Designing a minibinder against an Fe3+-hydroxamate substrate-binding protein

The target was the substrate-binding protein of an ABC-type Fe3+-hydroxamate transport system from Paenibacillaceae.

Target sequence: MNRKDEAEAWISKFEGKLQRIRDQIDINIAEGTTSITFILYEGEILLGGKGGTLGKLIYEDYGFKMPEQFEKYADGGSVISLEEFVNKPADYFFTQMTDEEMAQMMELFQEPVYQAIPAIKENRIINVTRDKWNYGPYLVDEAVDALIEQVAKAHK

Starting binder: SNKEFMYDFVGPEQYEKTYNSTLNLILDVREKNPDLFDEYKDRLDRAFDEGDYFEALRIRRELEALQ

Co-folded model of the target and the binder:
């Protein structure tokens, strides 16, 4: 297969994967559903905002909305306390932590204050693991597969 | 690397804005305390080289507390 044919095949495969994600969202996610991206490190929440790759994916490609109370953080890179985090509702949370970091966070979130948050109580936290998130051209494809699987798991 | 992850997570534009705004705070101390300037500049550069975004924000909080 020559270079042109390989590039065209990759583009078509990638577009098919994006369509699959869109279809999962259309079937399972109501219009106007909100979400944010974050990572948790040493008791602090770093917000991703709209400008990073994950933010662009969820807001521009998947059609999630940023909650009104988070719009002041839309540029990304803001750090908020866990105390502030629990007072700001979103329907879904997207994270980019290692599998170990995710497991540690999910143990923390068993505490009653976090279980009062509907998205946490109902397991609407989707981790696109940093272990598999790759920024090389050929490996973005694997990160998209992980996200599709995680979105499907978040629905019953 | 952690730098590449953080650059992508917050976005390239916001990553650079955070560096520049923090550097501006560090520059404000240069005339009064050159040794403190050197210390904070080295910390900031290491933080951004390593993708330690939380350290960069700690530097900002420390400098704001000095003002």
């Amino acid at each position: 297969m020559n270079r042109k044919d390989e590039a065209e095949a990759w583009i078509s495969k990638f577009e098919g994967k994006l369509q699959r994600i869109r279809d999962q969202i259309d079937i399972n996610i109501a219009e106007g559903t909100t979400s944010i991206t974050f990572i948790l490190y040493e008791g602090e929440i770093l917000l991703g905002g709209k400008g990073g790759t994950l933010g662009k994916l969820i807001y521009e490609d998947y059609g999630f909305k940023m909650p009104e109370q988070f719009e002041k953080y839309a540029d990304g890179g803001s750090v908020i306390s866990l105390e502030e985090f629990v007072n700001k509702p979103a329907d879904y949370f997207f994270t980019q932590m290692t599998d170990e970091e995710m497991a540690q966070m999910m143990e923390l979130f068993q505490e009653p204050v976090y279980q009062a948050i509907p998205a946490i109580k109902e397991n609407r936290i989707i981790n696109v693991t940093r272990d598999k998130w790759n920024y090389g051209p050929y490996l973005v494809d694997e990160a998209v597969d992980a996200l599709i699987e995680q979105v499907a798991k978040a629905h019953k | 690397s952690n730098k590449e992850f953080m650059y992508d997570f917050v976005g390239p534009e916001q990553y650079e804005k955070t560096y520049n705004s923090t550097l501006n705070l560090i520059l404000d101390v240069r005339e009064k305390n050159p040794d403190l300037f050197d210390e904070y500049k080295d910390r900031l550069d290491r933080a951004f080289d390593e993708g330690d975004y939380f350290e960069a924000l700690r530097i900002r909080r420390e400098l704001e507390a000095l003002q």

All structures and effects on binding described here were computed predictions, not measurements.

Step 1. The edit T18→M changed a residue in the binder's second helix that had no steady contact with the target. The model suggested that affinity stayed about where it was. Methionine found no steady partner either, although binder K17 gained a salt bridge to target D75. The starting design remained the template, the design on which edits were made.

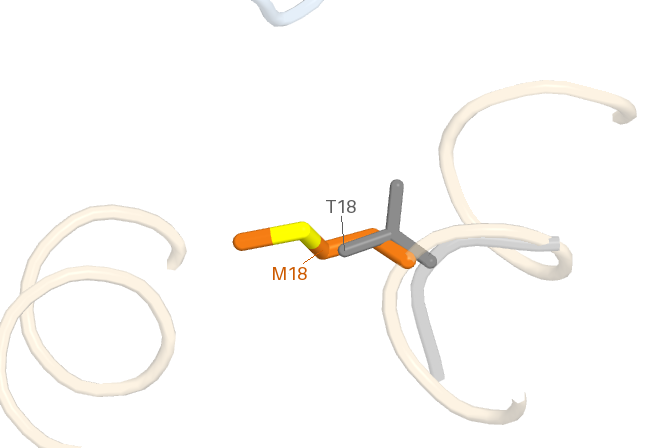
T18→M, with no target residue near enough to draw; close-ups show old side chains in gray, new ones in orange and target residues in blue. The close-ups each come from a single predicted structure, whose polar contacts are dashed; the discussion ignores those that don't recur across predictions.

Step 2. F5→W enlarged a first-helix ring that lay against target I39, Q96, R130 and Y135. With this edit, the predicted complex was weaker. Tryptophan kept only I39 and R130, and binder M6 lost touch with I39, so the larger ring probably fitted poorly. The edit was dropped.

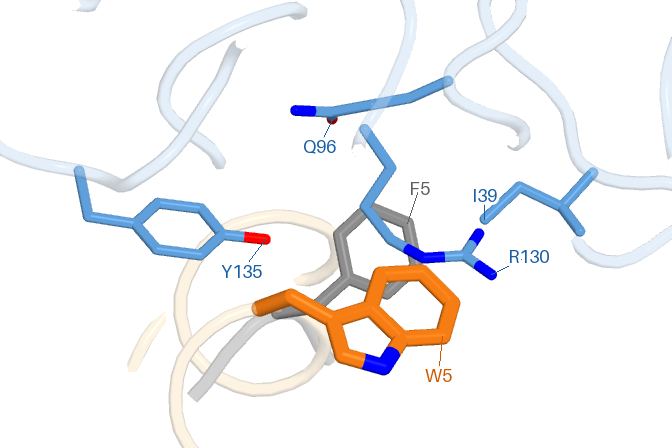
F5→W beside target I39, Q96, R130 and Y135.

Step 3. F9→L replaced a first-helix ring nestled among target T37, F38, I39, L46, L47, G48 and Q96. The edit greatly weakened predicted affinity and was discarded. The model could not place the binder with confidence, which suggested that the ring anchored it.

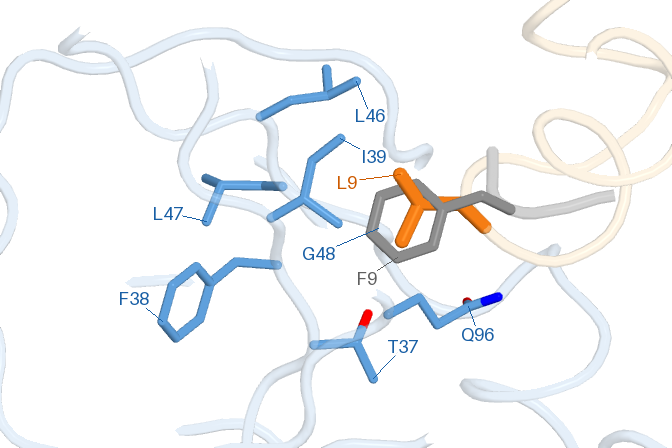
F9→L with target T37, F38, I39, L46, L47, G48 and Q96.

Step 4. F5→S removed the ring that met target I39, Q96, R130 and Y135. Judged against the template, the variant's modelled hold was looser. Serine reached only R130, presumably being too small and polar to cover the rest of the patch. As with tryptophan, a salt bridge appeared between binder R58 and target E42 but evidently did not compensate. F5 stayed.

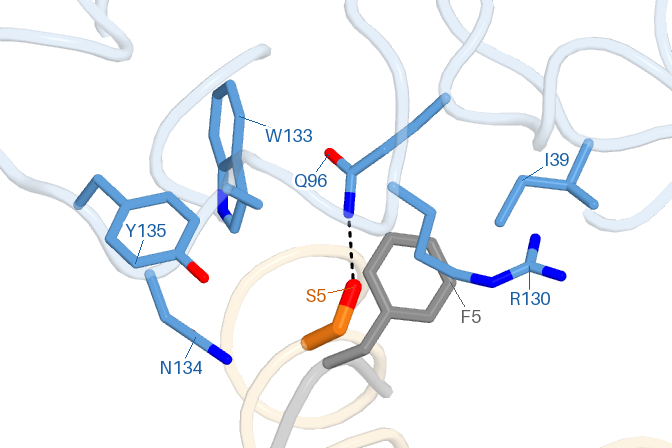
F5→S near target I39, Q96, R130 and Y135.

Step 5. L57→S shortened a fourth-helix side chain resting on target V79. The model returned improved binding. Serine still touched V79, while binder M6 lost its contact with target I39, so the contacts did not explain the gain. This variant became the template.

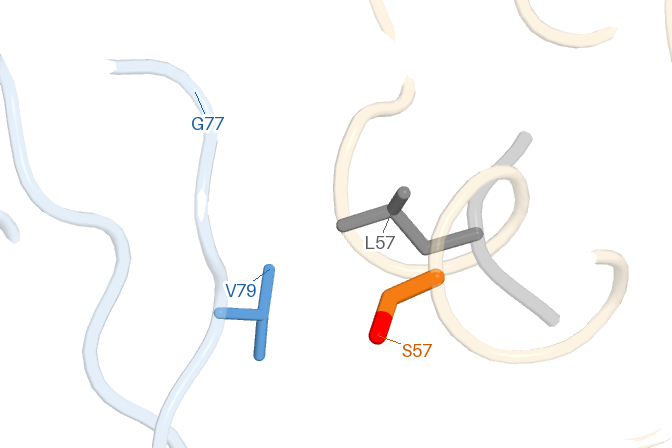
L57→S beside target G77 and V79.

Step 6. F9→H put a smaller, polar ring in the site formed by target T37–I39, L46–G48 and Q96. The model suggested that this left affinity far lower, and F9 was retained. Histidine hydrogen-bonded to Q96 but lost T37 and L47. A hydrogen bond was apparently poor payment for burying polar atoms in a largely hydrophobic site.

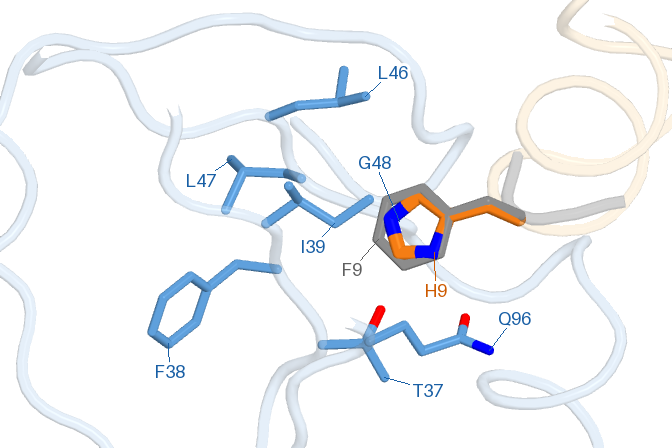
F9→H among target T37–I39, L46–G48 and Q96.

Step 7. F54→K exchanged a fourth-helix ring that contacted target Y41, E44, L46 and V79. When it was introduced, the computed complex was much weaker. Lysine formed a salt bridge with target E44 and a hydrogen bond to the E42 backbone, but left L46 and V79, and binder R61 lost its own bridge to E44. The edit seemed to sacrifice hydrophobic packing for a charge pair the binder already had, and it was not kept.

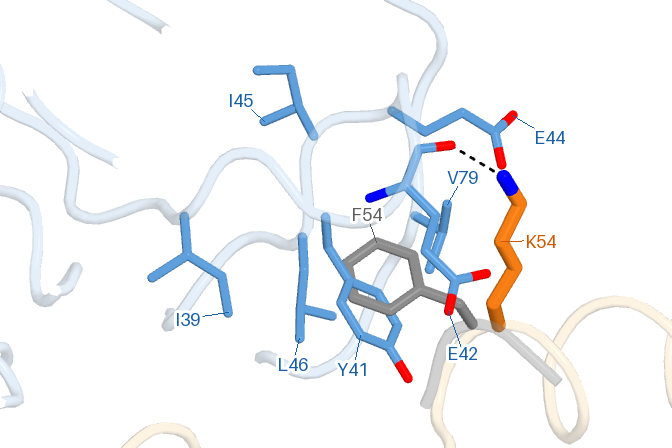
F54→K with target Y41, E42, E44, L46 and V79.

Step 8. F9→L + S57→H changed both the ring at target T37–I39, L46–G48 and Q96 and the serine on target V79. The pair weakened predicted affinity and was set aside. H57 still met V79, whereas L9 reached only I39, L46 and G48. Given step 3, leucine was the likelier cause.

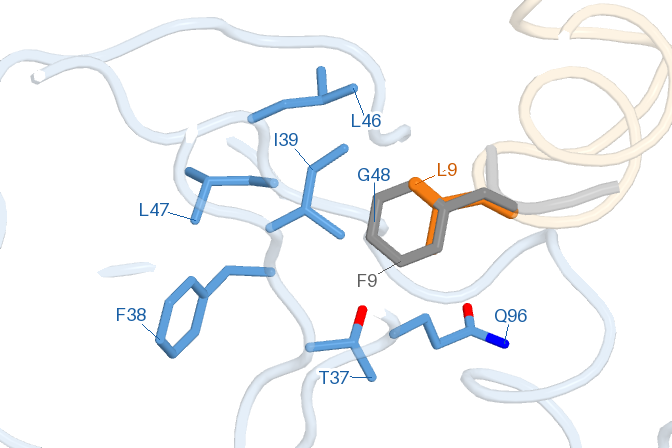
F9→L, one edit of the pair, with target T37–I39, L46–G48 and Q96.

Step 9. M6→Y altered a first-helix residue touching target L46. Compared with the template, the variant had a looser predicted grip, so M6 stayed. Tyrosine also touched L46, leaving no clear explanation in the contacts; a rigid ring may have adapted less well than flexible methionine.

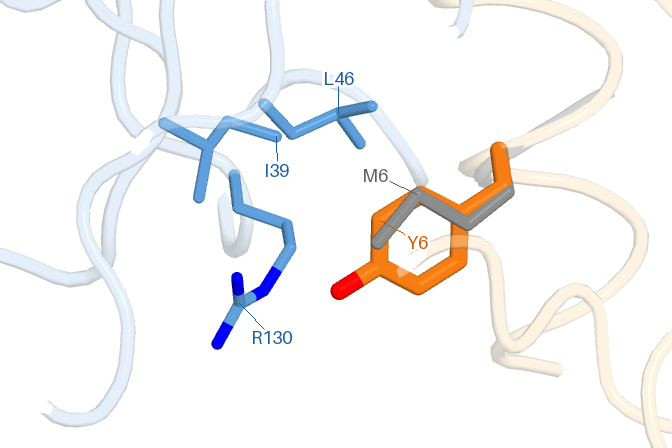
M6→Y near target I39, L46 and R130.

Step 10. V10→S replaced a first-helix valine lying against target G77. The model's output was severely impaired binding, and the edit was rejected. No reliable bound arrangement emerged. Glycine leaves its backbone accessible, and a compact nonpolar side chain may have covered it better than serine could.

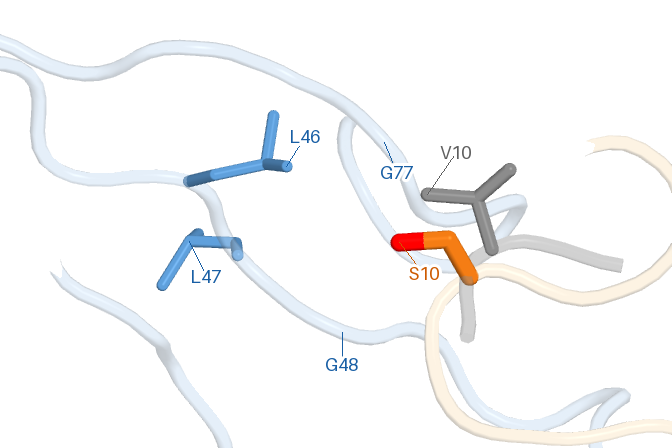
V10→S beside target L46, L47, G48 and G77.

Step 11. F54→A cut away the ring that met target Y41, E44, L46 and V79. The model suggested lower affinity than before. Alanine touched only Y41 and E42, and binder D52 came close to the like-charged target E42. As with lysine, losing L46 and V79 probably mattered. F54 was retained.

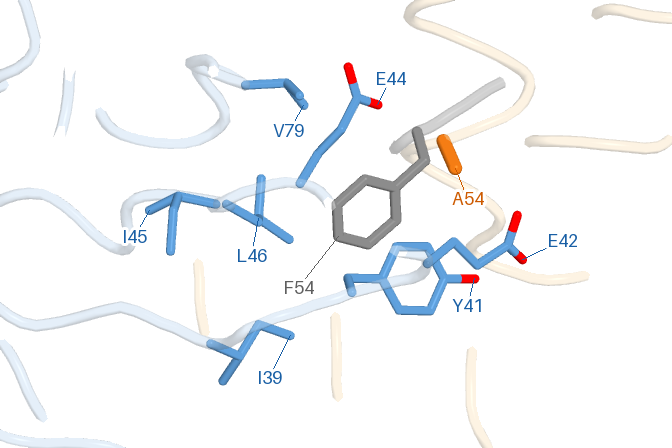
F54→A with target Y41, E42, E44, L46 and V79.

Step 12. F54→W enlarged the same ring over target Y41, E44, L46 and V79. With tryptophan in place, the predicted complex was essentially no different. It kept those partners and added target I39 and I45, so the site appeared to accept a larger aromatic without rewarding it. The template was unchanged.

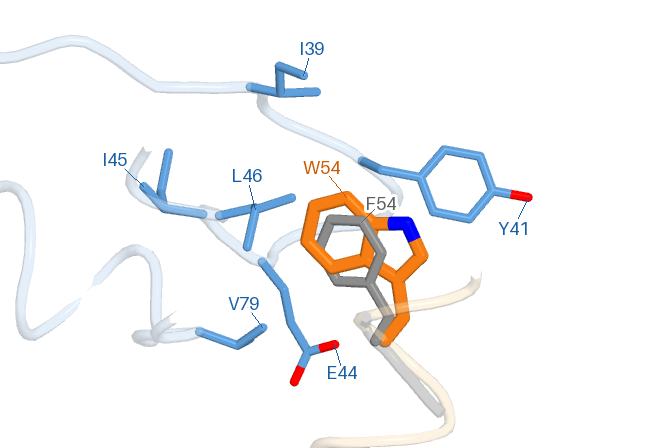
F54→W among target I39, Y41, E44, I45, L46 and V79.

Step 13. S57→Q lengthened the polar residue on target V79. This left predicted affinity about as it was, and S57 stayed. Glutamine kept V79 and hydrogen-bonded to the target G77 backbone. Such a bond may gain little when it merely replaces one to water.

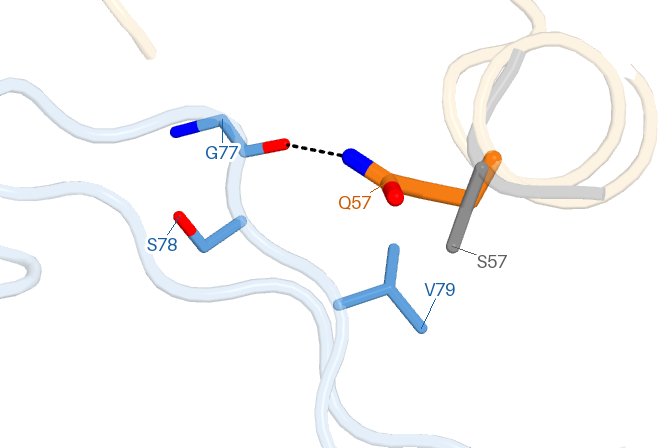
S57→Q near target G77, S78 and V79.

Step 14. Q14→R changed a second-helix residue that touched target D75 and G76 and hydrogen-bonded to the G76 backbone. Against the template, the variant's computed hold was looser. Arginine preserved these contacts, so they did not account for the loss, and it formed no salt bridge with D75. The edit was dropped.

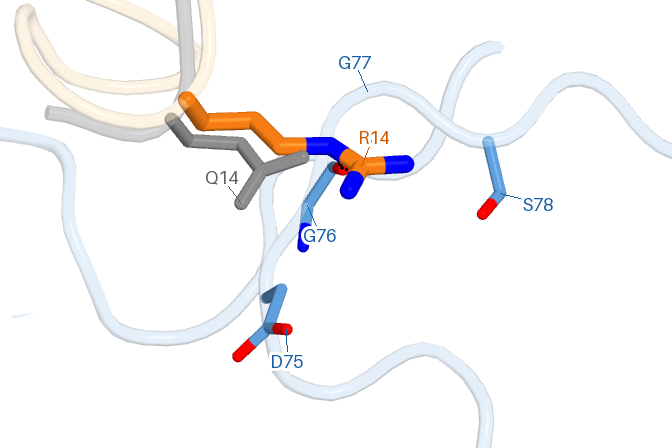
Q14→R beside target D75, G76, G77 and S78.

Step 15. F9→L, now made alone on the S57 template, again removed the ring from target T37–I39, L46–G48 and Q96. The model gave greatly impaired binding, and F9 stayed. Leucine met only I39, L46 and G48, suggesting that hydrophobicity without the ring's size and shape was insufficient. The milder loss in step 8 hinted that H57 had offset some of the cost.

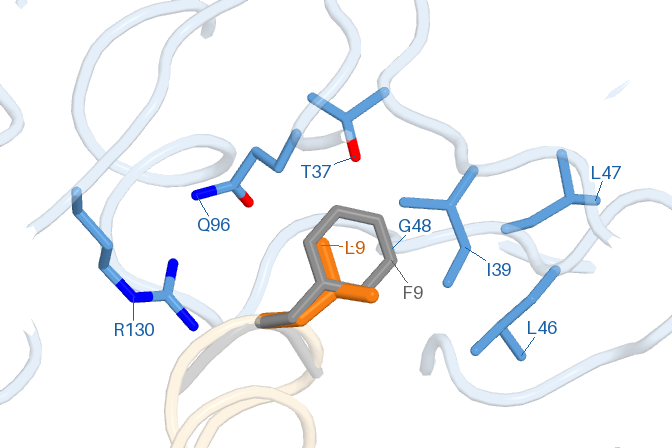
F9→L with target T37, I39, L46–G48, Q96 and R130.

Step 16. Q14→M + F54→Y replaced the glutamine at target D75 and G76 and the ring on target Y41, E44, L46 and V79. The model suggested that the pair lowered affinity, and neither edit was kept. M14 retained D75 but lost G76 and its hydrogen bond. Y54 kept the ring's partners and hydrogen-bonded to the target I39 backbone. The loss could not be assigned to either edit alone.

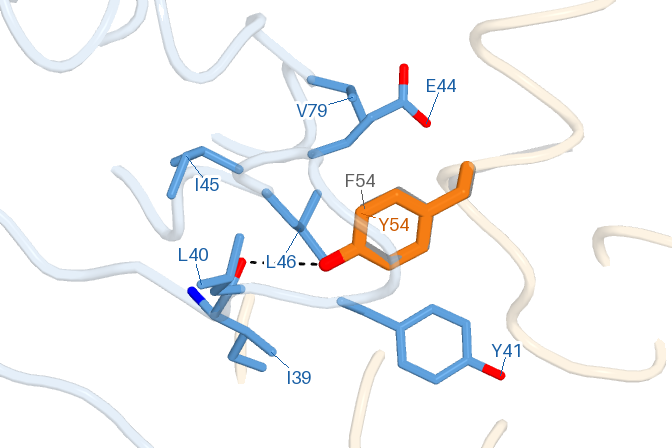
F54→Y, one edit of the pair, with target I39, Y41, E44, L46 and V79.

Step 17. Q14→K again changed the residue touching target D75 and bonded to the G76 backbone. With lysine, the modelled complex was weaker. It kept these contacts and added target G77 but, like arginine, made no salt bridge. The contacts left the loss unexplained, though a long, charged side chain perhaps suited this loop poorly. Q14 stayed.

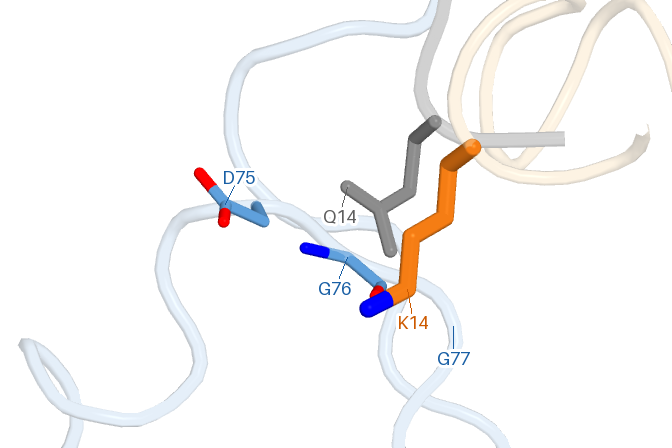
Q14→K beside target D75, G76 and G77.

Step 18. Y53→L + R60→K changed two fourth-helix residues: Y53 lay against target L46 and G77, while R60 had no steady partner. Together they improved predicted affinity and gave the next template. L53 kept only L46, and K60 made no steady contact. Binder M6 regained target I39, and binder V10 gained target G76 and a backbone hydrogen bond to G52, while binder Q14 lost G76. The first helix may have settled more favorably, but neither edit was tested alone.

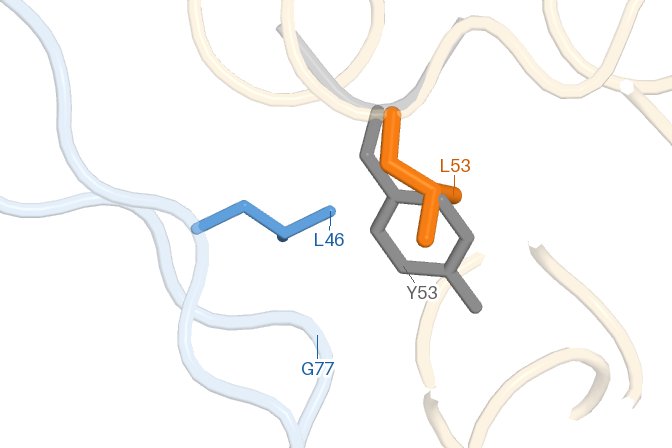
Y53→L, one edit of the pair, near target L46 and G77.

Step 19. T18→M was repeated on this template, where the threonine just grazed target G76 and G77. Judged against the template, the variant's predicted hold was firmer, and the edit was kept. Methionine rested on G77 and binder Q14 recovered its hydrogen bond to G76, although binder V10 lost G77 and binder D8 lost target W133. Unlike in step 1, methionine found a partner, perhaps because removing Y53 had opened space at G77.

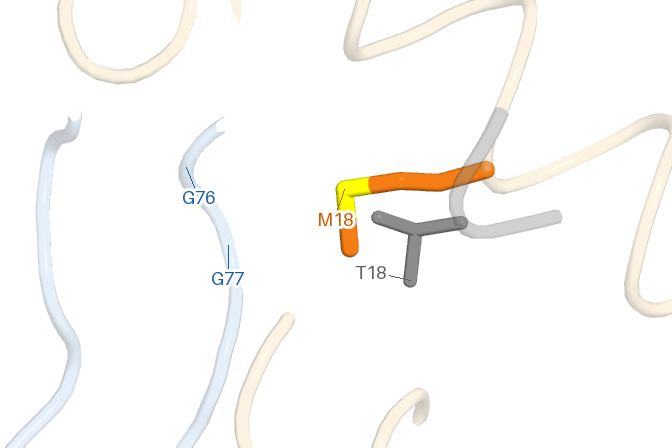
T18→M beside target G76 and G77.

The best design carried T18→M + Y53→L + L57→S + R60→K. It was predicted to bind far better than the starting design, with a confidently modelled interface.

Final binder: SNKEFMYDFVGPEQYEKMYNSTLNLILDVREKNPDLFDEYKDRLDRAFDEGDLFEASRIKRELEALQ

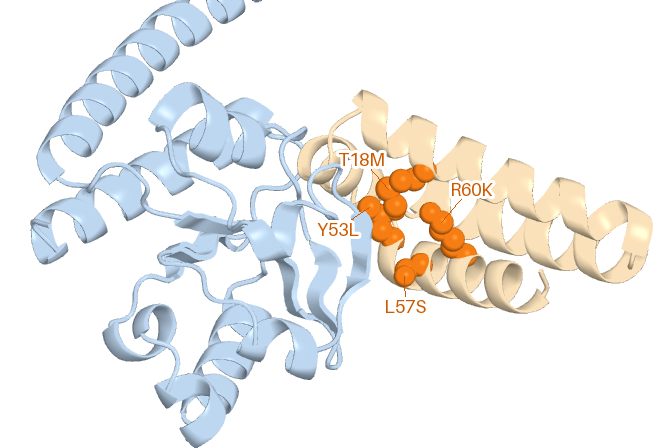
The final complex, with the target pale blue, the binder pale orange and side chains that differ from the start as orange spheres.

The predictions favored a binder built around aromatic anchors. Position 9 needed phenylalanine against target T37–I39, L46–G48 and Q96, where leucine and histidine were very costly. Position 54 needed a large ring over target Y41, L46 and V79, with tryptophan matching phenylalanine. In the first helix, the model also preferred phenylalanine at 5, flexible methionine at 6 and compact, nonpolar valine at 10, while binder D8 hydrogen-bonded to target T53.

Along the target's D75–G77 loop, the predictions favored neutral glutamine at 14 and, in the later setting, methionine at 18. Leucine at 53 was favored together with lysine at 60, and position 57 did well with polar serine or glutamine. The final model also paired binder K17 with target D75, and binder R58 and R61 with target E44, though these positions were never edited. The changes to avoid, by these predictions, were shrinking the aromatic anchors, enlarging the side chains at 5 or 6, putting serine at 5 or 10 or a positive charge at 14, and trading hydrophobic packing for a hydrogen bond or salt bridge.